# Editing a nanobody against a Listeria DUF4176 protein

The target was a DUF4176 domain-containing protein from Listeria: MLLSVGSVVYLNEGRVKIVIMTRYPLVEAENKKMYFDYMGSKFPEGLDPKQTIYFNEENIDSVVFEGYQDEEEKRYQVVLQELVKNSEYEKGAVSSILRT

The starting nanobody, numbered sequentially rather than by an antibody scheme, was: QVQLQESGGGLVQAGGSLRLSCAASGFVSRIDATGWYRQAPGKEREFVAAIRKDGSTKYADSVKGRFTISRDNAKNTVYLQMNSLKPEDTAVYYCAASEVLKSYLRIYWGQGTQVTVSS

Modelled complex:
Amino acid sequence: MLLSVGSVVYLNEGRVKIVIMTRYPLVEAENKKMYFDYMGSKFPEGLDPKQTIYFNEENIDSVVFEGYQDEEEKRYQVVLQELVKNSEYEKGAVSSILRT
Amino acid sequence: QVQLQESGGGLVQAGGSLRLSCAASGFVSRIDATGWYRQAPGKEREFVAAIRKDGSTKYADSVKGRFTISRDNAKNTVYLQMNSLKPEDTAVYYCAASEVLKSYLRIYWGQGTQVTVSS
């Protein structure tokens, strides 16, 4: 289960809070398409379209706040599970960008 | 903390050439790779070319042999020389710079520059 939109986290060794904006973002970098668990933005500034931040569950140190959840979110979690299960893309990792 | 500014786009006839520039400012020392992406009307953004900190390069198959990416470290500027342009190269071209940090990937984006190739 992925964290809901609006969840606030600290990343490992990070000092800045990140608010989760997207689950299962697709990223194309260096001629390779991949997905991550999350795209987020700095809290409290919010979305900056000139700067996008991508990370995975293992990169989360702590959850400060879990975002709003209702029955619509629970149904969407099923969609997210299927997207990940059936993904034709590799899951991105921080080090995979540097290998190319 | 990093800003990217593209320039050099415009209107050109098929077979022509253009040179795009991407000037980086701010805290540029952590940038691991800089590249170009493009988005044609009604299409998804696609990778064009990238140059890594170590100087190695990568190209999309559709542009190999026609486009060349290069960097001037003194100016913190990355160039895309586009030769033998085709109408299918028409798109908004975006510069992007990536930072690989211990816990996340950060990508900076420019505002884009229009390239139009007429037949």

All structures and binding effects below were computed, and none was measured in an experiment.

## R106T

In silico, R106T left affinity for the target about unchanged. In the binder's CDR3, Arg106 had hydrogen-bonded to target Gln51 and rested against Gln51 and Ile53, but it also sat near the target's positively charged Lys42. Threonine kept only the packing with Gln51. Relief from charge repulsion may have offset the lost contacts. The starting design remained the running best.

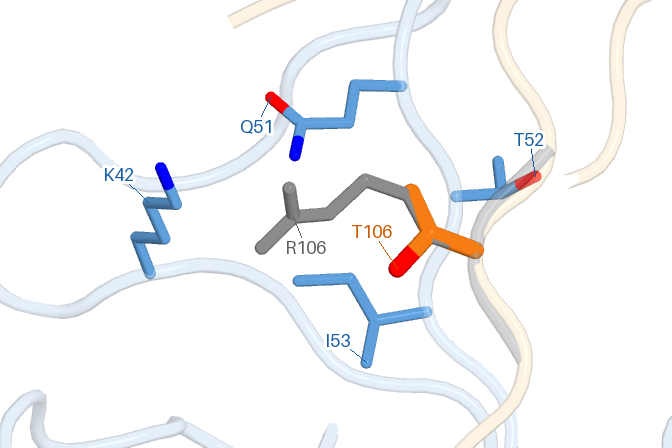
R106T is shown with the old side chain in gray, the new one in orange, and target Lys42, Gln51, Thr52 and Ile53 in blue. Only one of the repeated predictions is pictured each time, with dashes for its possible hydrogen bonds; some don't hold up in repeat predictions, and the text doesn't count them.

## I107N

The I107N edit was predicted to compromise affinity severely and was dropped. Ile107 in CDR3 had lain against target Tyr54 while its backbone hydrogen-bonded to that of target Thr52. The variant could not be placed reliably on the target, so its contacts were unknown, but a polar amide was plausibly a poor substitute for a hydrocarbon beside that ring.

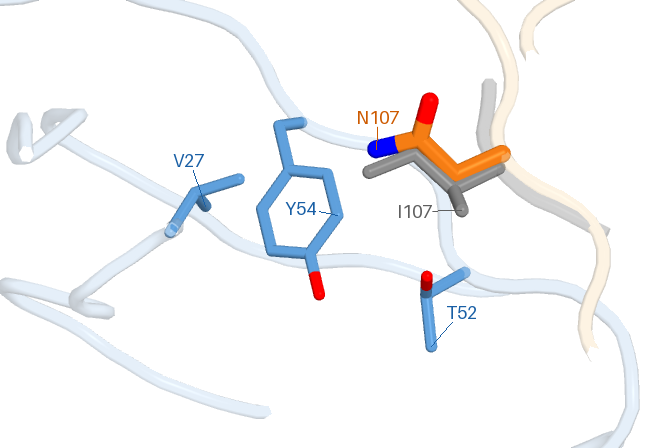
I107N is overlaid on the earlier design's pose, beside target Val27, Thr52 and Tyr54.

## K58Y

The predicted change in binding for K58Y was an increase. Both lysine and tyrosine at this CDR2 position leaned on target Glu30, though the ring may have offered a broader, more rigid surface. Next door, binder Tyr59 gained a backbone hydrogen bond to target Asn31, while some contacts with target Leu98 and Asn12 disappeared. This variant became the running best.

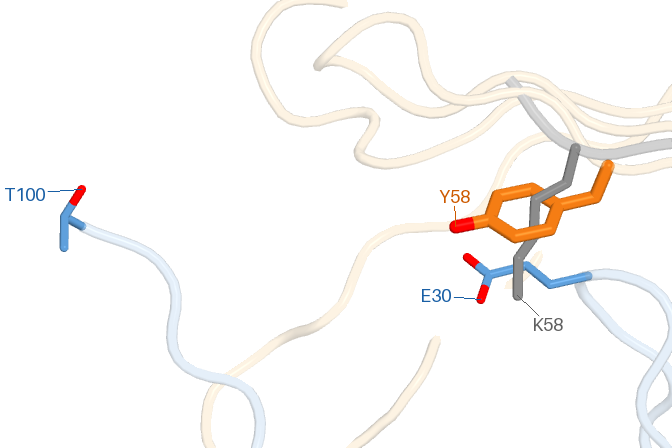
K58Y is shown with target Glu30 and Thr100.

## Y58D

In silico, Y58D lowered affinity. Aspartate gave up the tyrosine's contact with target Glu30 and lay against Asn31 instead. A short, negative side chain probably covered less surface and was repelled by the glutamate. Tyr58 stayed in the binder.

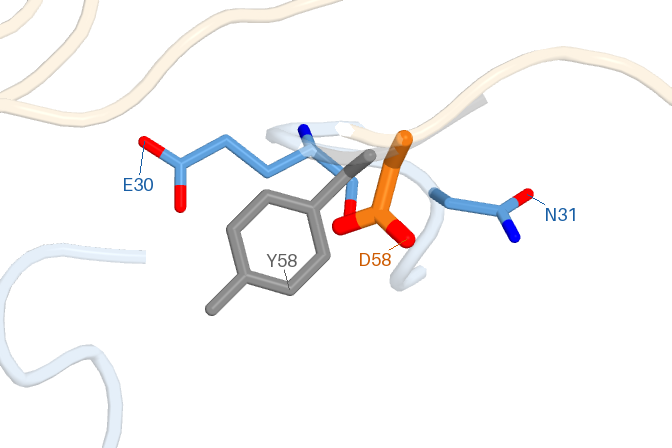
Y58D appears beside target Glu30 and Asn31.

## I107T

The I107T edit was predicted to weaken binding greatly and was not kept. Threonine preserved the backbone hydrogen bond with target Thr52 but no longer packed against Tyr54. Since threonine branches like isoleucine but is shorter and polar, the result suggested that backbone pairing needed support from a hydrophobic side chain.

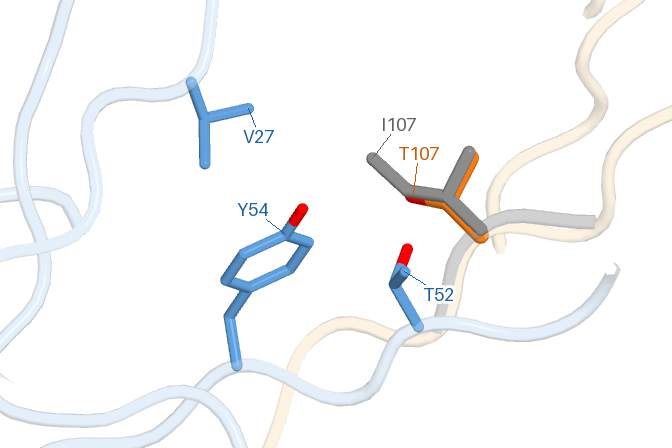
I107T is shown with target Val27, Thr52 and Tyr54.

## Y108T

For Y108T, the computed change in binding was negligible. Threonine at this CDR3 position still touched target Gln51, so the aromatic ring seemed dispensable. Hydrogen bonds from binder Arg106 to target Gln51 and from binder Trp109 to target Thr52 were lost, while binder Arg52 gained contact with target Leu98. The running best was unchanged.

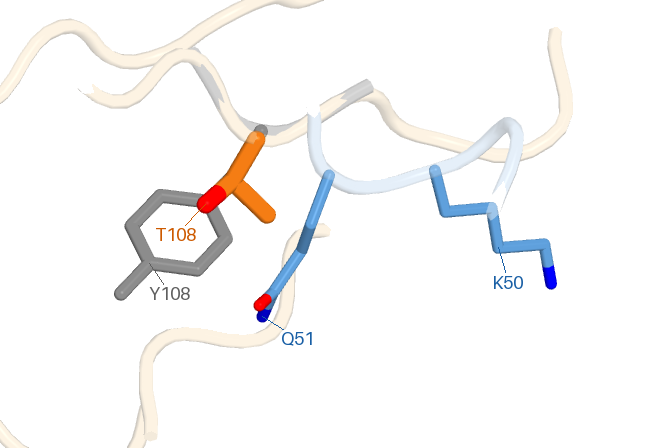
Y108T appears next to target Lys50 and Gln51.

## R106A

In the model, R106A reduced affinity, and arginine was retained. Alanine only grazed target Gln51 and Thr52, losing the arginine's hydrogen bond and packing with Gln51. New contacts elsewhere, including a hydrogen bond from binder Tyr108 to that glutamine, did not compensate. Because threonine had been tolerated earlier, enough bulk to reach Gln51 probably mattered more than positive charge.

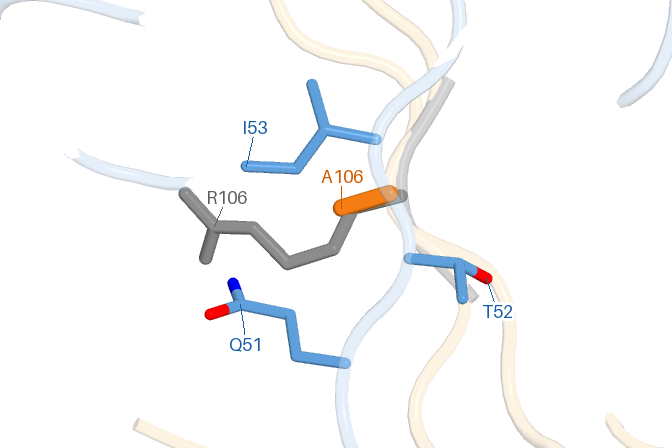
R106A is shown with target Gln51, Thr52 and Ile53.

## Y104V

The Y104V edit was predicted to spare affinity. Tyr104 in CDR3 had rested on the hydrophobic target residues Leu11 and Ile53. Valine kept Leu11 and exchanged Ile53 for Phe55 and Asn59, amid gains and losses elsewhere in the interface. A smaller nonpolar group apparently served this patch about equally well, and the running best kept tyrosine.

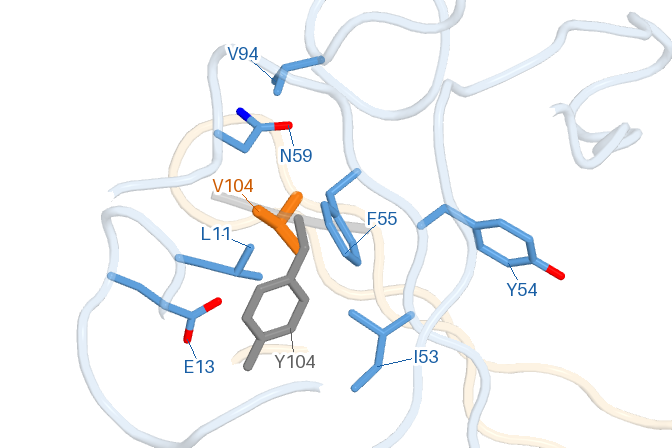
Y104V is drawn among target residues including Leu11, Ile53, Phe55 and Asn59.

## R52N

The predicted effect of R52N on binding was a decrease. Arg52 in CDR2 had lain along target Glu30 and formed a salt bridge with it, whereas asparagine offered only a hydrogen bond. The shorter, neutral amide probably could not replace both the charge pairing and the buried surface. The edit was discarded.

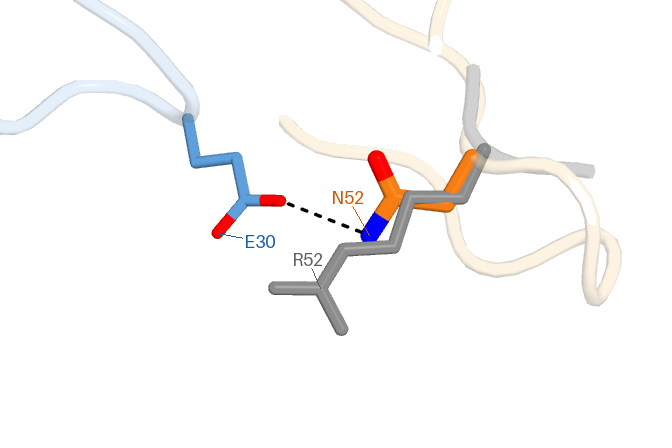
R52N appears beside target Glu30.

## Y104W

In silico, Y104W lowered affinity sharply and was set aside. Tryptophan met target Leu11 and Ile53 just as tyrosine had, so its contacts did not explain the loss. The larger ring may have fitted awkwardly, and binder Arg106 now sat near the like charge of target Lys42, but neither cause was established.

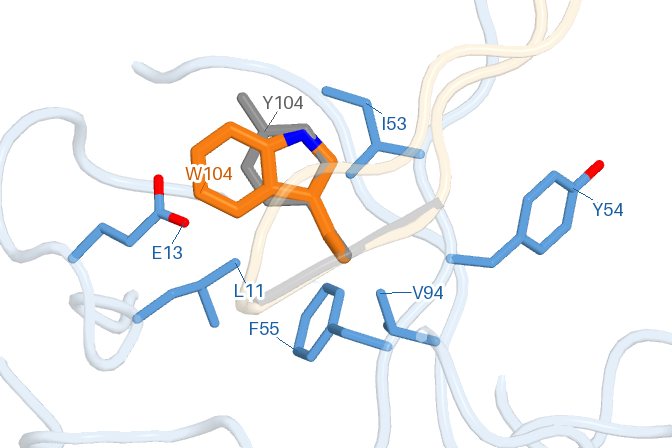
Y104W is drawn among target residues including Leu11, Ile53 and Phe55.

## I107W

The I107W edit was expected to compromise affinity heavily. Tryptophan kept the isoleucine's backbone bond with target Thr52 and its contact with Tyr54, and also reached target Val27 and Ala29. Touching more residues need not mean fitting better, and the bulky ring may have crowded a space suited to isoleucine. The binder kept Ile107.

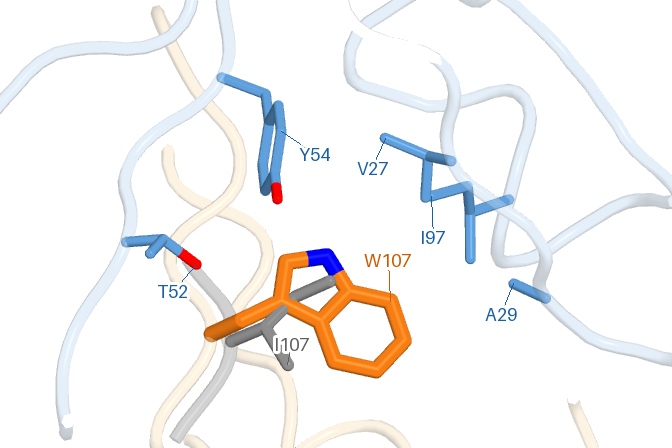
I107W is shown with target Val27, Ala29, Thr52, Tyr54 and Ile97.

## I107H

For I107H, the computed change in binding was a decrease. Histidine held the backbone bond with target Thr52 but lost the packing against Tyr54. Although the penalty was milder than with asparagine, threonine or tryptophan, it again suggested a preference for a medium-sized, nonpolar side chain. The running best stood.

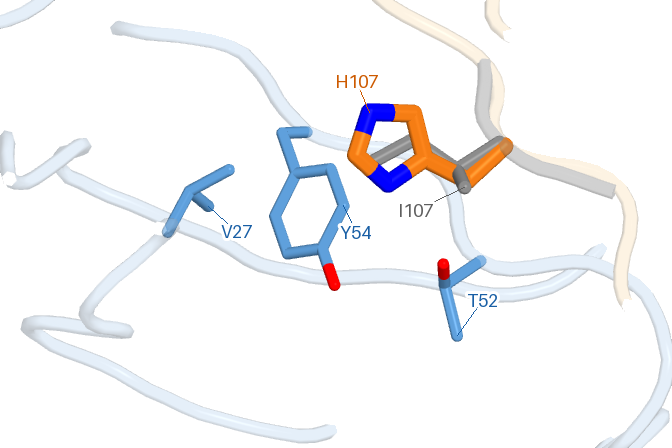
I107H appears beside target Val27, Thr52 and Tyr54.

## L101T

In silico, L101T raised affinity for the target. Leu101 in CDR3 had only brushed target Glu13 and Val94, and threonine made similarly faint contact with Val94 and Leu98. Binder Arg106 gained packing against target Ile53, but the contacts gave no clear explanation. A small polar residue may simply have suited this peripheral position. L101T joined K58Y in the running best.

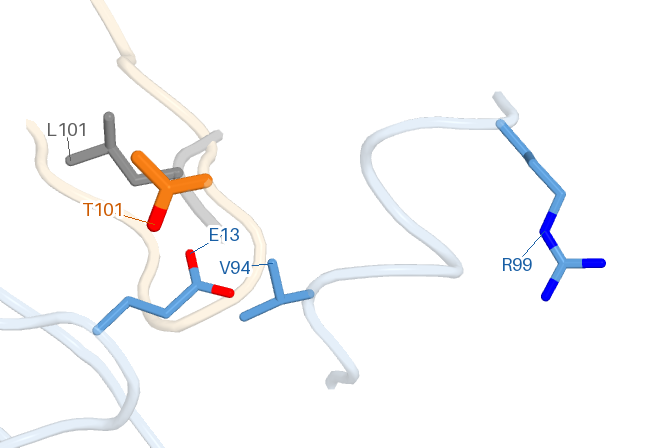
L101T is shown with target Glu13, Val94 and Arg99.

## S103D

The S103D edit was predicted to leave affinity much as it was. Ser103 in CDR3 had only skimmed the target in the running best, whereas aspartate settled against target Asn12 and hydrogen-bonded to its backbone. Binder Arg106, however, lost its hydrogen bond to target Gln51. That loss, or the cost of stripping water from a carboxylate, may have cancelled the gain. Serine was retained.

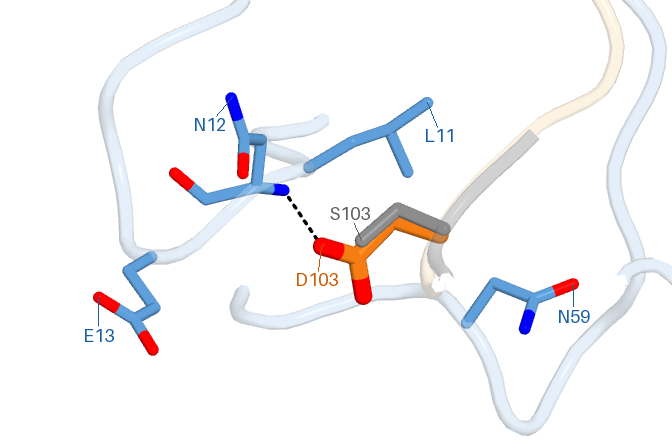
S103D appears with target Leu11, Asn12, Glu13 and Asn59.

## Y104P

The modelled effect of Y104P on binding was a large decrease. Proline kept the contacts with target Leu11 and Ile53 and added Phe55, although binder Val100 lost touch with target Ile97. Proline restricts backbone geometry, so it may have strained the loop just before binder Leu105, which paired with the backbone of target Tyr54. The edit was dropped.

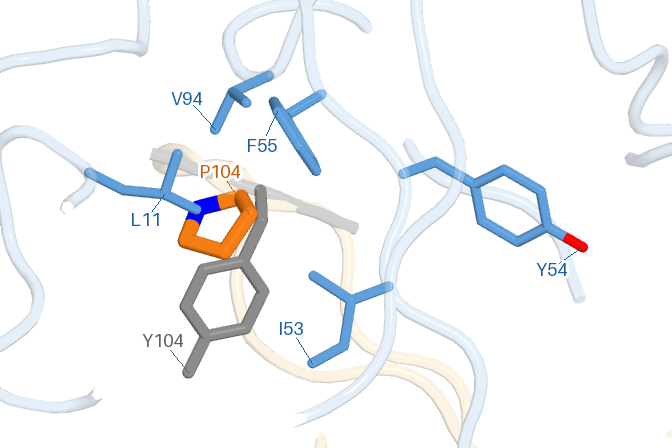
Y104P is shown with target Leu11, Ile53, Tyr54, Phe55 and Val94.

## V100S

In silico, V100S did not appreciably alter affinity. Val100 in CDR3 had nestled against target Val94, Ile97 and Leu98. Serine traded those hydrophobic contacts for a hydrogen bond to the backbone of Val94, apparently an even exchange. Valine stayed in the running best.

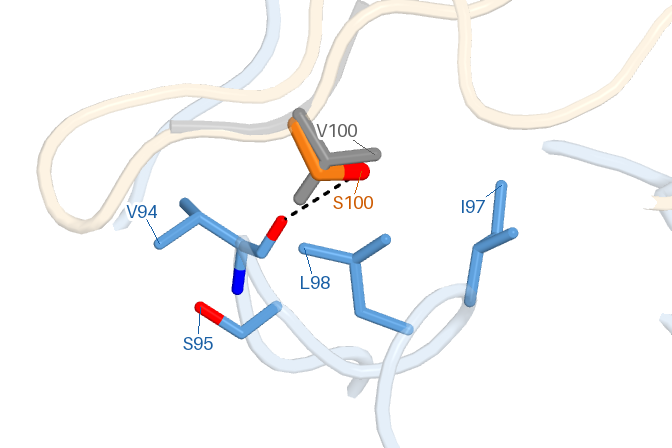
V100S appears beside target Val94, Ser95, Ile97 and Leu98.

## S98L

The S98L edit was predicted to boost affinity. Ser98 in the binder's CDR3 had made no lasting contact with the target, but leucine reached the target's own Leu98. The longer, nonpolar side chain probably buried hydrophobic surface that serine had left uncovered. S98L was carried forward with K58Y and L101T.

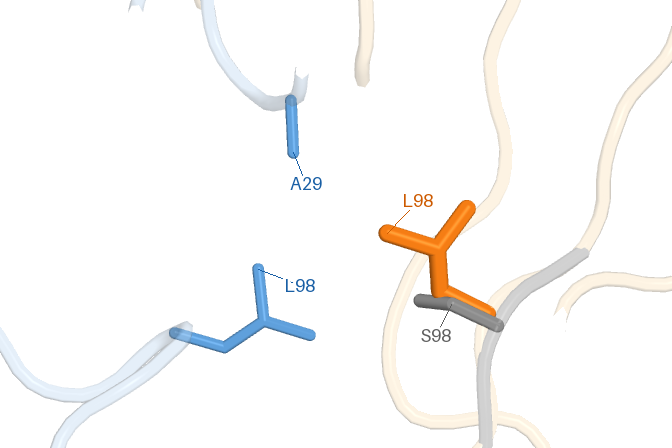
S98L is shown with target Ala29 and Leu98.

## Y104F

For Y104F, the predicted change in binding was essentially none. Phenylalanine lay on target Leu11 and Ile53 as tyrosine had, suggesting that the hydroxyl contributed little. Elsewhere, binder Arg52 lost a hydrogen bond to the backbone of target Thr100. The running best kept Tyr104.

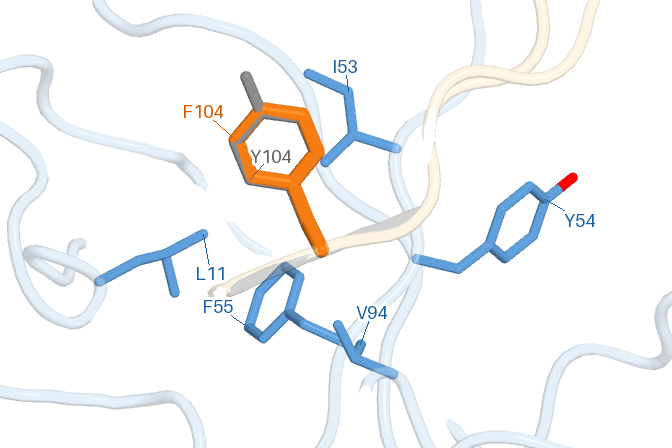
Y104F appears with target Leu11, Ile53, Tyr54, Phe55 and Val94.

## Y108T with L101T and S98L in place

In silico, Y108T again left affinity about the same. Threonine maintained the contact with target Gln51, and binder Trp109 once more lost its hydrogen bond to target Thr52. The position thus tolerated the smaller residue in both backgrounds, but the edit was not adopted.

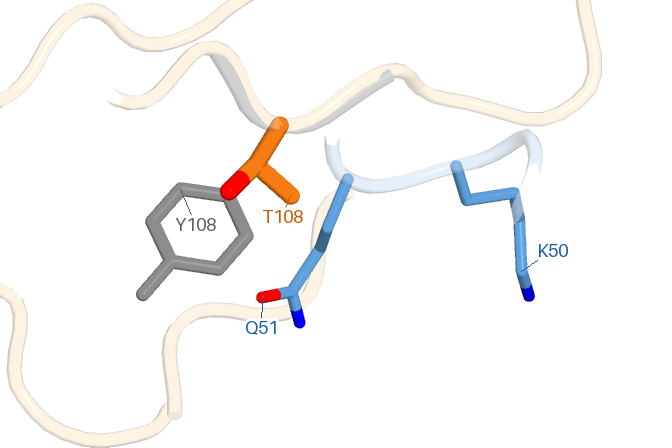
Y108T is shown beside target Lys50 and Gln51.

## The overall best design

The best design combined K58Y, S98L and L101T and was predicted to bind far better than the starting nanobody.

Its sequence was: QVQLQESGGGLVQAGGSLRLSCAASGFVSRIDATGWYRQAPGKEREFVAAIRKDGSTYYADSVKGRFTISRDNAKNTVYLQMNSLKPEDTAVYYCAALEVTKSYLRIYWGQGTQVTVSS

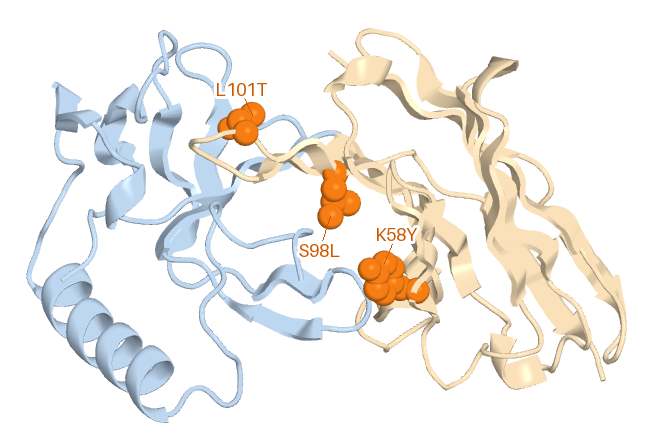
The whole final complex is shown with the target in pale blue, the binder in pale orange and the side chains that differ from the start as orange spheres.

## What this target wants from a binder

The predictions favored a binder whose Leu105, Ile107 and Trp109 paired backbone to backbone with target Tyr54, Thr52 and Lys50. Along this stretch, binder position 107 was the most demanding one tested, preferring isoleucine against target Tyr54. Position 104 accepted tyrosine, phenylalanine or valine near target Leu11, and position 106 did best with a side chain large enough to rest on target Gln51.

Around target Glu30, the predictions favored a positive arginine at binder position 52 and an aromatic tyrosine at 58, while the unedited framework residues Tyr37 and Phe47 held target Glu28. They also favored leucine at binder position 98, facing target Leu98, and threonine at the lightly engaged position 101. Binder positions 100, 103 and 108 tolerated the polar replacements tried.

The choices to avoid, judging by predicted affinity, were polar or oversized residues at binder position 107, tryptophan or proline at 104, alanine at 106, asparagine at 52 and aspartate at 58.